Minibinder mutations against a bacterial DUF5615 domain-containing protein

A tryptophan, the only one in the site, lay on a strand of this bacterial DUF5615 domain-containing protein. The site also took in a largely hydrophobic C-terminal strand and a helix bearing two aspartates. Binding was never measured, and every structure and outcome here came from structure prediction.

Target sequence: MKLLLDHNLSPKLVSRLADLYPGSSHVYLLGLETADDRAVWEYARQGGYTVVSKDSDYNDLSVLLGFPPKLVWIRRGNCSVREIEAILRVHHAEVASFLENPESGMLILL

Starting binder sequence: GATLAIRLPRAEFVAEGTSPEVRRAVRRELREVVRETRRRARSPRDEVELLVRFLKRAARRILRRLDDPAFEAFARRLIADLDAILEALR

The two are predicted to dock like this:
């Protein structure tokens, strides 16, 4: 399960979650920090990433373009790096199940 | 917190697996879902609830107008999932 974290999430999460989400990356680490959302979406599609974001802009792409890539959309309020890490750790089984489902395109974590 | 998985059409399904008329209707309805959700949402939780309600209504509108077995099967599963989500949000 390899994640692409958008710029609204800390790149520190890549190393913090490497045990459960190996091969994950961040837009800053990939040189995509100035790319528009559509370019990031296409990179994730081509690279076999699951996009993780707190922003509704990727929700629009998921709805309008469909998957791949799949989207994990974190809709909790303002969260620390530790809180985001905890959310992704606690829900690892649900993320895995969601990624295996051939009809699910968006997972919302409230 | 809750987790909510939403069925969405695959890009290939929207492009290939249904009649052209259904694909056009799906694209039109999905654009409206995105537009209306953005316009009306006032909080993160409200945005999720609106998205869910509008997706359900979109699926039902298409089912009422158009007969396509592939879309009907997908839409029934989608509507069931969305109903469960709305119950969990209450």
């Amino acid at each position: 399960m390899k994640l692409l974290l958008d710029h609204n999430l800390s790149p520190k999460l890549v190393s913090r979650l490497a045990d459960l989400y190996p091969g994950s990356s961040h837009v800053y680490l990939l040189g995509l920090e100035t790319a528009d959302d559509r370019a990031v979406w296409e990179y994730a599609r081509q690279g076999g990433y699951t996009v993780v974001s707190k922003d509704s802009d990727y929700n629009d792409l998921s709805v309008l373009l469909g998957f791949p890539p799949k989207l994990v959309w974190i809709r909790r309020g303002n969260c620390s790096v530790r809180e985001i890490e905890a959310i992704l750790r606690v829900h690892h089984a649900e993320v895995a199940s969601f990624l295996e489902n051939p009809e699910s395109g968006m997972l919302i974590l409230l | 917190g809750a987790t909510l998985a939403i069925r969405l059409p695959r890009a290939e399904f929207v492009a290939e697996g249904t009649s052209p008329e259904v694909r056009r209707a799906v694209r039109r309805e999905l654009r409206e879902v995105v537009r209306e959700t953005r316009r009306r949402a006032r909080s993160p939780r409200d945005e999720v609830e609106l998205l869910v309600r509008f997706l359900k209504r979109a699926a039902r509108r298409i089912l009422r107008r158009l007969d396509d077995p592939a879309f009907e099967a997908f839409a029934r599963r989608l509507i069931a999932d969305l109903d469960a989500i709305l119950e969990a949000l209450r």

The binder's first strand paired with target residues Gly105 to Leu110. Its second helix lay against target Asp57, Asp60, Val63 and Leu64, and its third reached target Trp73 and Arg75. Each mutant was made from, and compared with, the best design so far, called the reference. All mutations were in the binder.

Mutant 1. Pro9Phe, Arg10Ile and Phe74Leu came together. Arg10 had rested on target Phe67 and hydrogen-bonded to the Pro102 backbone, while Pro9 grazed target Gly66 and Phe67, and Phe74 grazed Glu103. The set was predicted to weaken binding greatly. No reliable pose emerged, possibly because the binder's loop needed the stiffness of proline or the contacts of arginine.

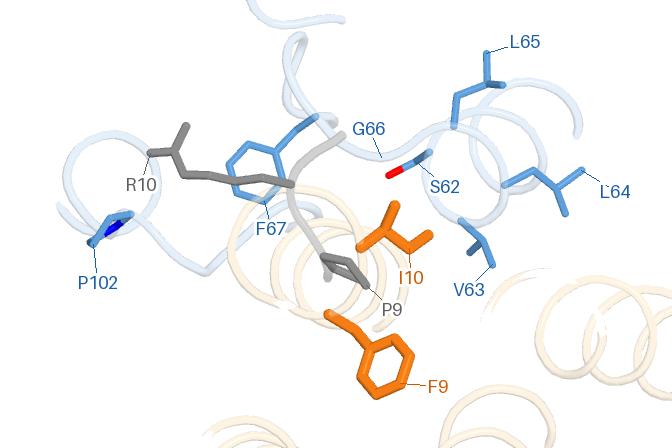
Arg10Ile and Pro9Phe on the reference pose near target Gly66, Phe67 and Pro102, with old side chains gray, new ones orange and target residues blue. These views use one predicted model apiece and draw its polar contacts as dashes; the text counts only contacts that most of the models share.

Mutant 2. Ile6Trp and Arg10Leu replaced a strand residue lying against target Met106 and Ile108, and the loop arginine on Phe67. The pair was predicted to be damaging. Trp6 sat further along the target strand, at Ile108 and Leu110, and Leu10 made only glancing contacts. The indole may have been too bulky for the isoleucine's place.

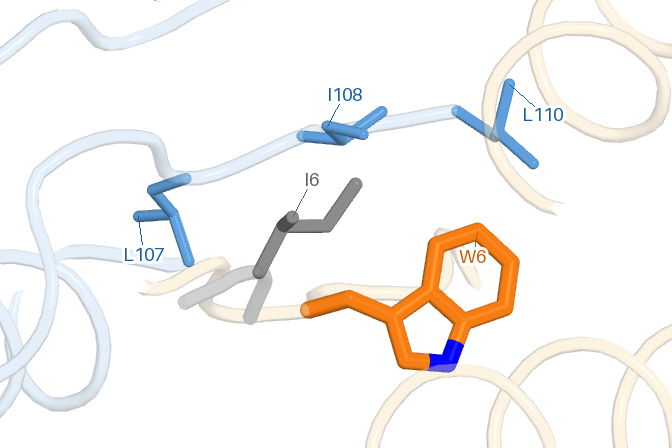
Ile6Trp in the new pose, beside target Leu107, Ile108 and Leu110.

Mutant 3. Ile6Phe was combined with Leu8Met and Thr37Arg. Ile6 and the loop residue Leu8 had both touched target Met106, among other neighbours, while Thr37 in the second helix had no steady partner. Binding was predicted to strengthen greatly, and this became the reference. The strand pairing slid by two residues, putting Phe6 on target Leu110 and Met8 on Met106 and Ile108. Arg37 gained a hydrogen bond to target Asn59 and a salt bridge to Asp60. Both hydrophobic packing and charge pairing plausibly helped, though their shares could not be separated.

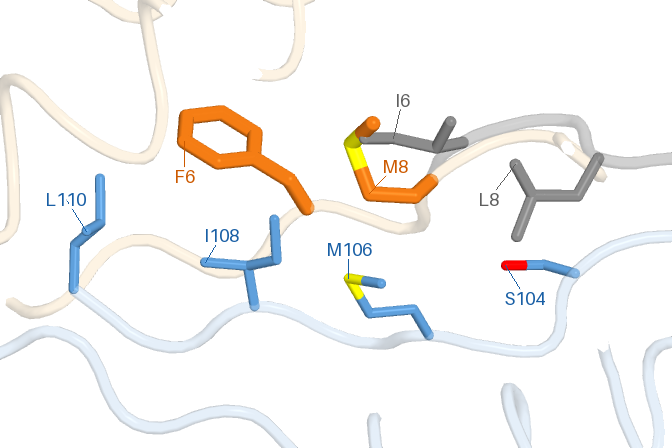
Leu8Met and Ile6Phe in the new pose, with target Ser104, Met106, Ile108 and Leu110.

Mutant 4. Met8Lys, Leu30Ser and Arg31Trp changed the methionine on target Met106 and Ile108, the leucine on Val63 and an arginine just reaching Leu64. They were predicted to be severely damaging, and the binder could not be placed with confidence. Polar side chains at two hydrophobic contacts were a likely cause.

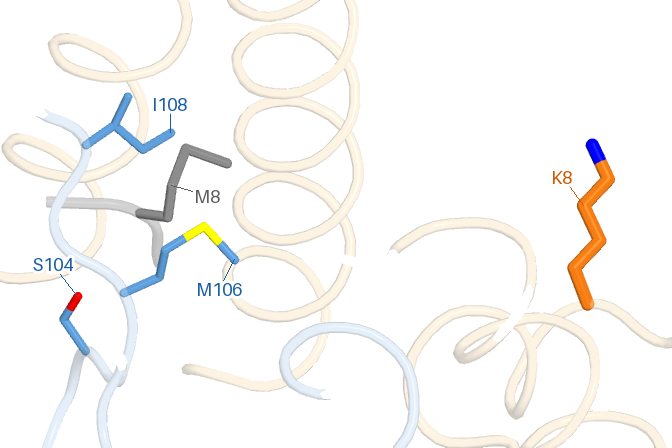
Met8Lys on the reference pose, near target Ser104, Met106 and Ile108.

Mutant 5. This mutant carried Gly1Gln, Thr3Tyr and Arg77Asn. Gly1 had brushed target Arg76, Thr3 had touched Arg76, His91 and Leu110, and Arg77 in the fourth helix had formed a salt bridge with Glu103. Much weaker binding was predicted. The strand slid back, Gln1 hydrogen-bonded to target Arg76, and Tyr3 met Glu94 and Leu107. These gains perhaps failed to offset the salt bridge, which neutral Asn77 could not make.

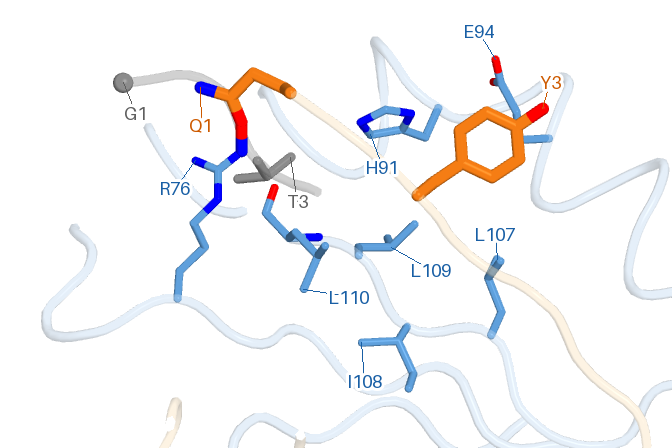
Thr3Tyr and Gly1Gln in the new pose, with target Arg76, His91, Glu94 and Leu107.

Mutant 6. Leu30Glu and Arg77Lys altered the binder's partners for target Val63 and Glu103, respectively. They were predicted to weaken binding sharply, and no dependable pose was found. Since lysine kept the positive charge, the likelier problem was a carboxylate facing a hydrophobic valine.

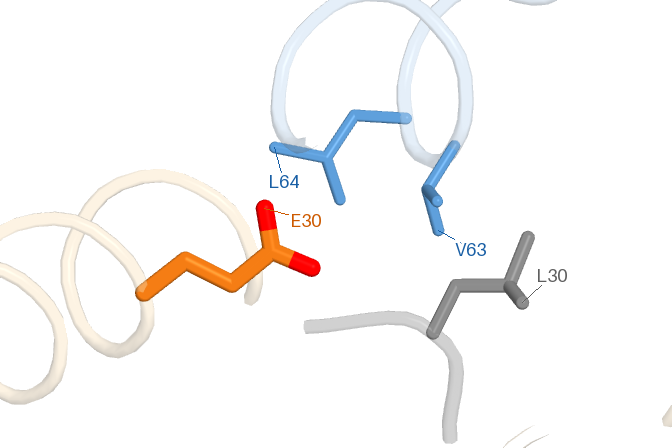
Leu30Glu on the reference pose, beside target Val63 and Leu64.

Mutant 7. Arg37Met replaced the arginine bonded to target Asn59 and Asp60, and Pro44Asp replaced a third-helix proline resting on Arg75. The combination was predicted to be highly damaging. The pose was too uncertain for contacts to be read. Methionine could not reproduce the arginine's polar bonds, which may explain the loss.

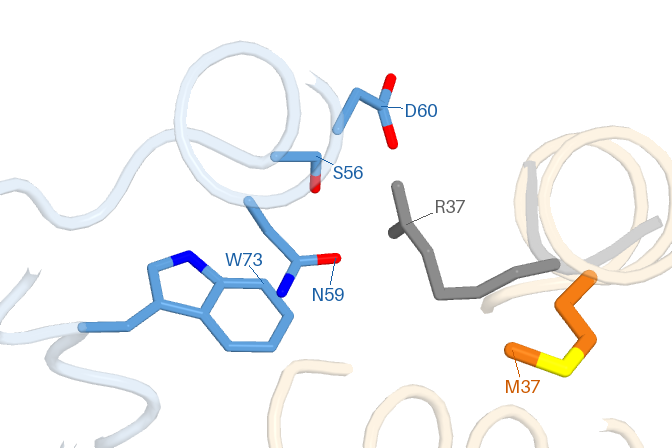
Arg37Met on the reference pose, among target Ser56, Asn59, Asp60 and Trp73.

Mutant 8. Arg7Ile came with Leu78Trp. On the strand, Arg7 had hydrogen-bonded to target Ser97 and leaned on Phe98, whereas Leu78 in the fourth helix had no lasting target contact. The pair was predicted to be advantageous and was carried forward. Ile7 lay against target Glu103, Trp78 stayed off the target, and the strand regained its starting alignment, with Ala2 paired to target Leu110. Isoleucine's preference for strands may have helped, as might an effect of Trp78 within the binder.

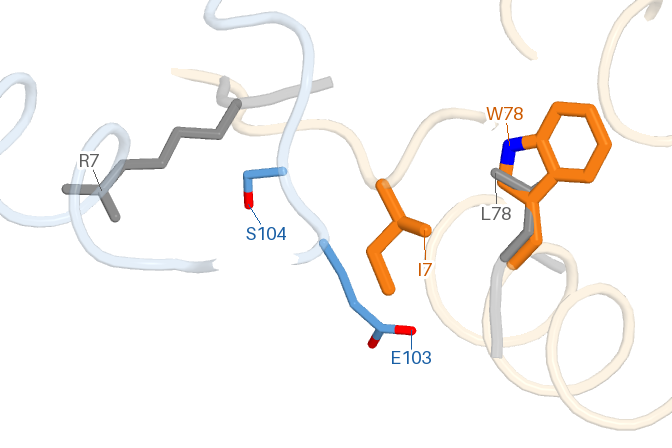
Arg7Ile and Leu78Trp in the new pose, with target Glu103 and Ser104.

Mutant 9. Leu30Glu, Arg38Val and Leu55Ala were made together. Leu30 had sat on target Val63, Leu55 had scarcely reached it, and Arg38 had formed salt bridges with Asp57 and Asp60. The prediction was for far weaker binding. Ala55 now touched target Val63, but Glu30 only skimmed Asp60 and Val38 had no steady partner. Removing a positive charge and adding a negative one probably suited this acidic helix poorly.

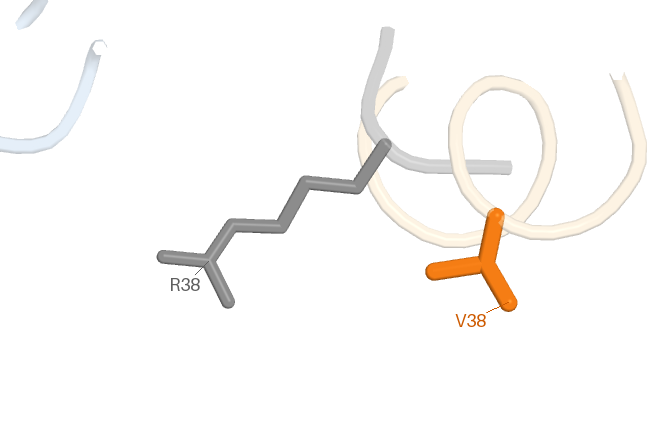
Arg38Val in the new pose, with no target residue close enough to be drawn.

Mutant 10. Leu4Lys and Arg10Tyr changed a strand residue whose backbone paired with target Ile108, and the arginine contacting Phe67 and Pro102. Binding was predicted to weaken. Lys4 paired with target Leu110 instead, displacing binder Ala2, while Tyr10 met target Ser62, Glu103, Gly105 and Met106. The shifted arrangement apparently did not repay the contacts it cost.

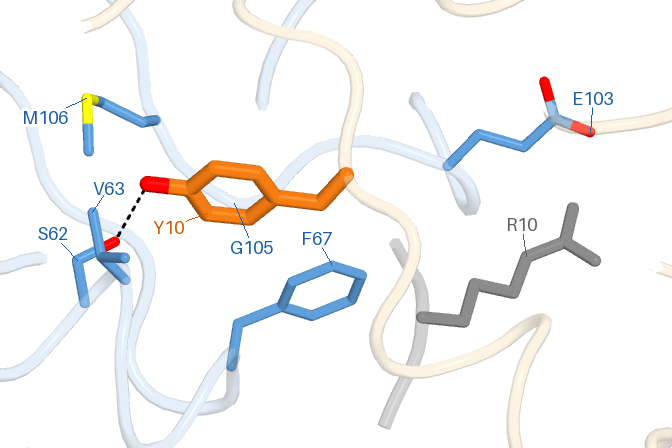
Arg10Tyr in the new pose, among target Ser62, Phe67, Glu103, Gly105 and Met106.

Mutant 11. Leu4Lys was joined by Phe13Leu and Pro44Asp. Leu4 had paired with target Ile108 and Pro44 had touched Arg75, while Phe13 in the first helix had no regular target contact. The three were predicted to be damaging. Asp44 made a salt bridge with target Arg75 and Leu13 stayed clear, but Lys4 again moved to target Leu110. The repeated shift suggested that the lysine disturbed the strand.

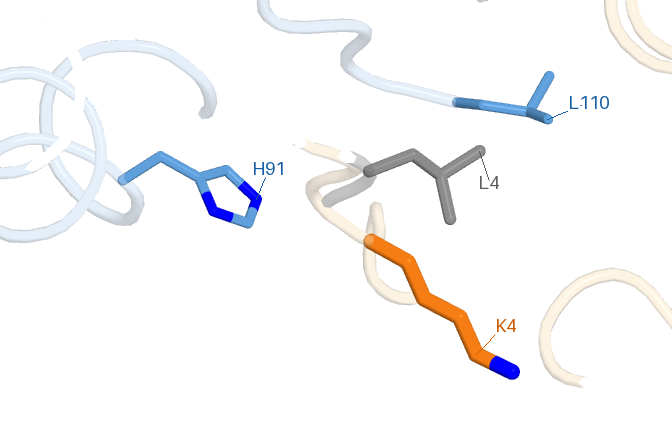
Leu4Lys in the new pose, near target His91 and Leu110.

Mutant 12. Pro44Asp and Phe74Arg replaced the proline on target Arg75 and a fourth-helix phenylalanine at the fringe of Glu103. Weaker binding was predicted. Asp44 again bridged to target Arg75, but Arg74 found no steady partner and the pose shifted. The new contacts did not explain the loss, although Phe74 may have supported the binder's own fold.

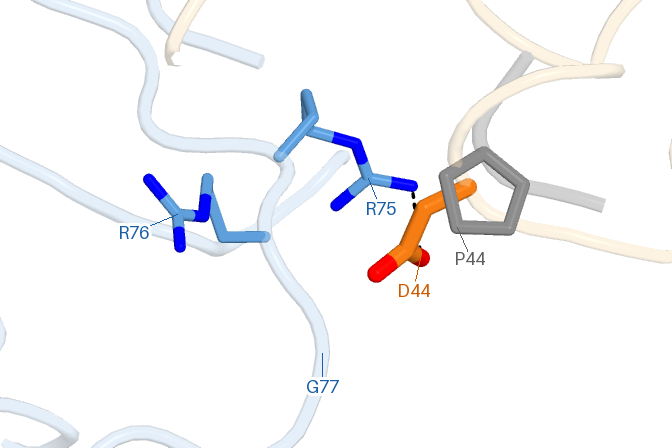
Pro44Asp beside target Arg75, Arg76 and Gly77.

Mutant 13. Ala2Thr, Phe6Ile and Arg38His changed the alanine on target Leu110, the phenylalanine on Met106 and Ile108, and the arginine bridging Asp57 and Asp60. This set was predicted to be damaging. The strand slid, leaving Thr2 with faint contacts and Ile6 on target Leu110. His38 hydrogen-bonded to target Asp60, but a shorter, mostly neutral side chain was probably a poor substitute for two salt bridges.

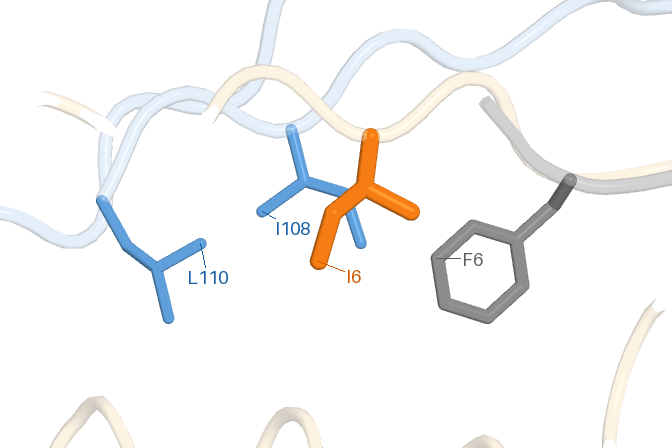
Phe6Ile in the new pose, with target Ile108 and Leu110.

Mutant 14. Phe13Leu and Pro44Asp changed the first-helix residue lying off the target and the proline against target Arg75. They were predicted to strengthen binding, and the mutant became the reference. Asp44 formed a salt bridge with target Arg75 and a hydrogen bond to the Gly77 backbone. These bonds were a plausible source of the gain, although Leu13, still off the target, could have helped indirectly, and Asp44 had not rescued mutants 7, 11 or 12. Mutant 11 differed from this one only by Leu4Lys, which singled out that mutation as harmful there.

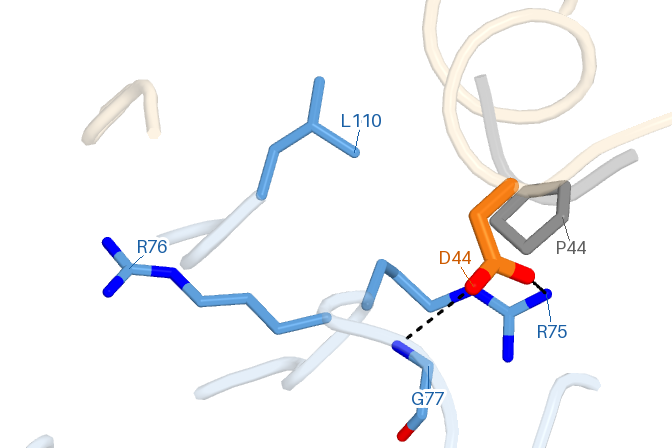
Pro44Asp with target Arg75, Arg76, Gly77 and Leu110.

Mutant 15. Ile7Val, Val34Ile and Leu51Met exchanged hydrophobic side chains. Ile7 had touched target Glu103, Val34 had touched Asp60, Val63 and Leu64, and Leu51 had touched Met106. The exchanges were predicted to weaken binding. Met51 kept its partner, but Val7 hardly reached the target, and binder Ile34 and Arg31 both lost target Leu64. The fit seemed to depend on shape as well as hydrophobicity.

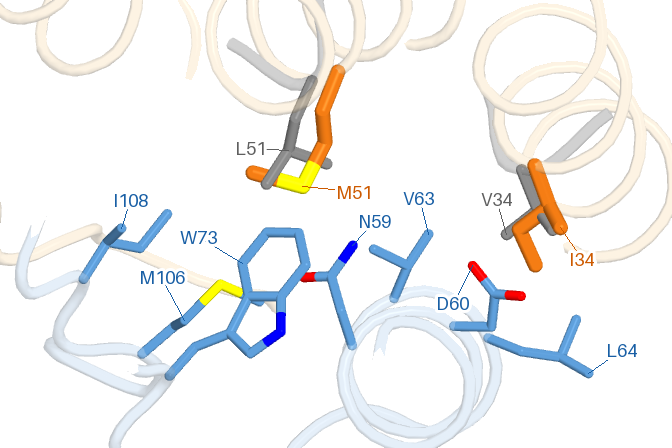
Leu51Met and Val34Ile among target Asp60, Val63, Leu64 and Met106.

Mutant 16. Leu4Lys and Arg38Gln replaced the backbone partner of target Ile108 and the arginine spanning Asp57 and Asp60. Together they were predicted to be very damaging. Lys4 once more paired with target Leu110, and Gln38 made only a hydrogen bond to Asp60. The loss of charge pairing likely compounded the lysine's effect.

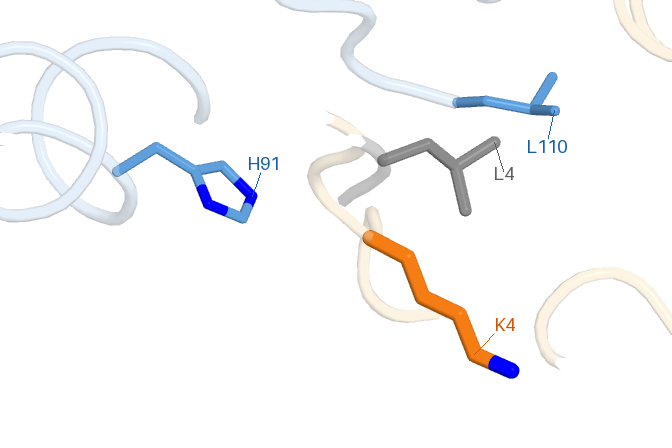
Leu4Lys in the new pose, alongside target His91 and Leu110.

Mutant 17. The mutations were Phe6Met, Ala11Gly and Glu47Asp. Phe6 had covered target Met106 and Ile108, Ala11 had bonded to the Phe67 backbone, and Glu47 had contacted Ser56, Trp73 and Arg75. Binding was predicted to weaken. Gly11 kept its backbone bond, but Met6 lost target Ile108, the shorter Asp47 lost Ser56, and binder Arg38 lost its bridge to Asp57. Several small losses probably added up.

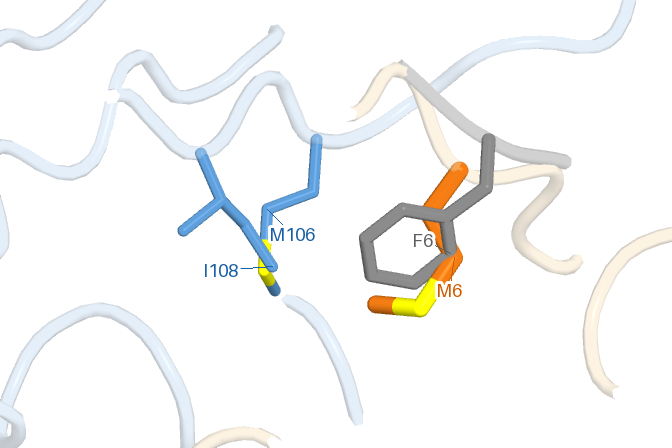
Phe6Met beside target Met106 and Ile108.

Mutant 14 was the best design overall and was predicted to bind far better than the start. It carried Ile6Phe, Arg7Ile, Leu8Met, Phe13Leu, Thr37Arg, Pro44Asp and Leu78Trp.

Final binder sequence: GATLAFIMPRAELVAEGTSPEVRRAVRRELREVVRERRRRARSDRDEVELLVRFLKRAARRILRRLDDPAFEAFARRWIADLDAILEALR

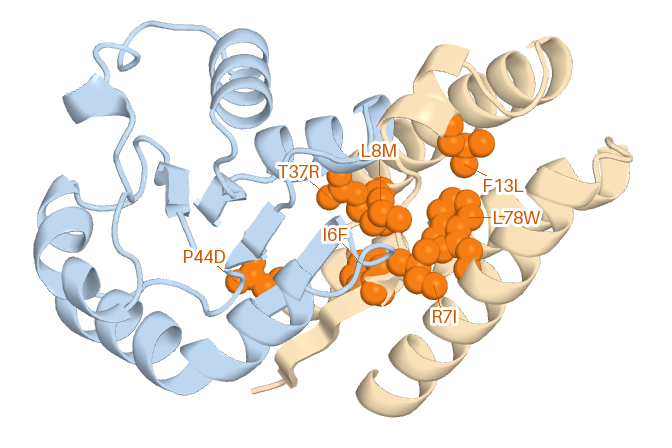
The final complex, with the target pale blue, the binder pale orange and side chains that differ from the start as orange spheres.

The predictions favored a largely hydrophobic binder strand paired along target Gly105 to Leu110, with leucine at position 4, isoleucine at 7, and Phe6 and Met8 covering target Met106. Strand alignment alone did not decide the outcome, since both alignments appeared in gains and in losses. Against the target helix, the favored binder placed Leu30 and Val34 on Val63, and arginines at 37 and 38 by the aspartates. It met target Arg75 with acids at 44 and 47, and kept Arg10 on target Phe67 and Arg77 by target Glu103.

The clearest thing to avoid was lysine at binder position 4. The predictions also disfavored mutants with polar residues at 8 or 30, tryptophan at 6, or a replacement for arginine at 10, 37, 38 or 77, although those mutations were only ever tested alongside others.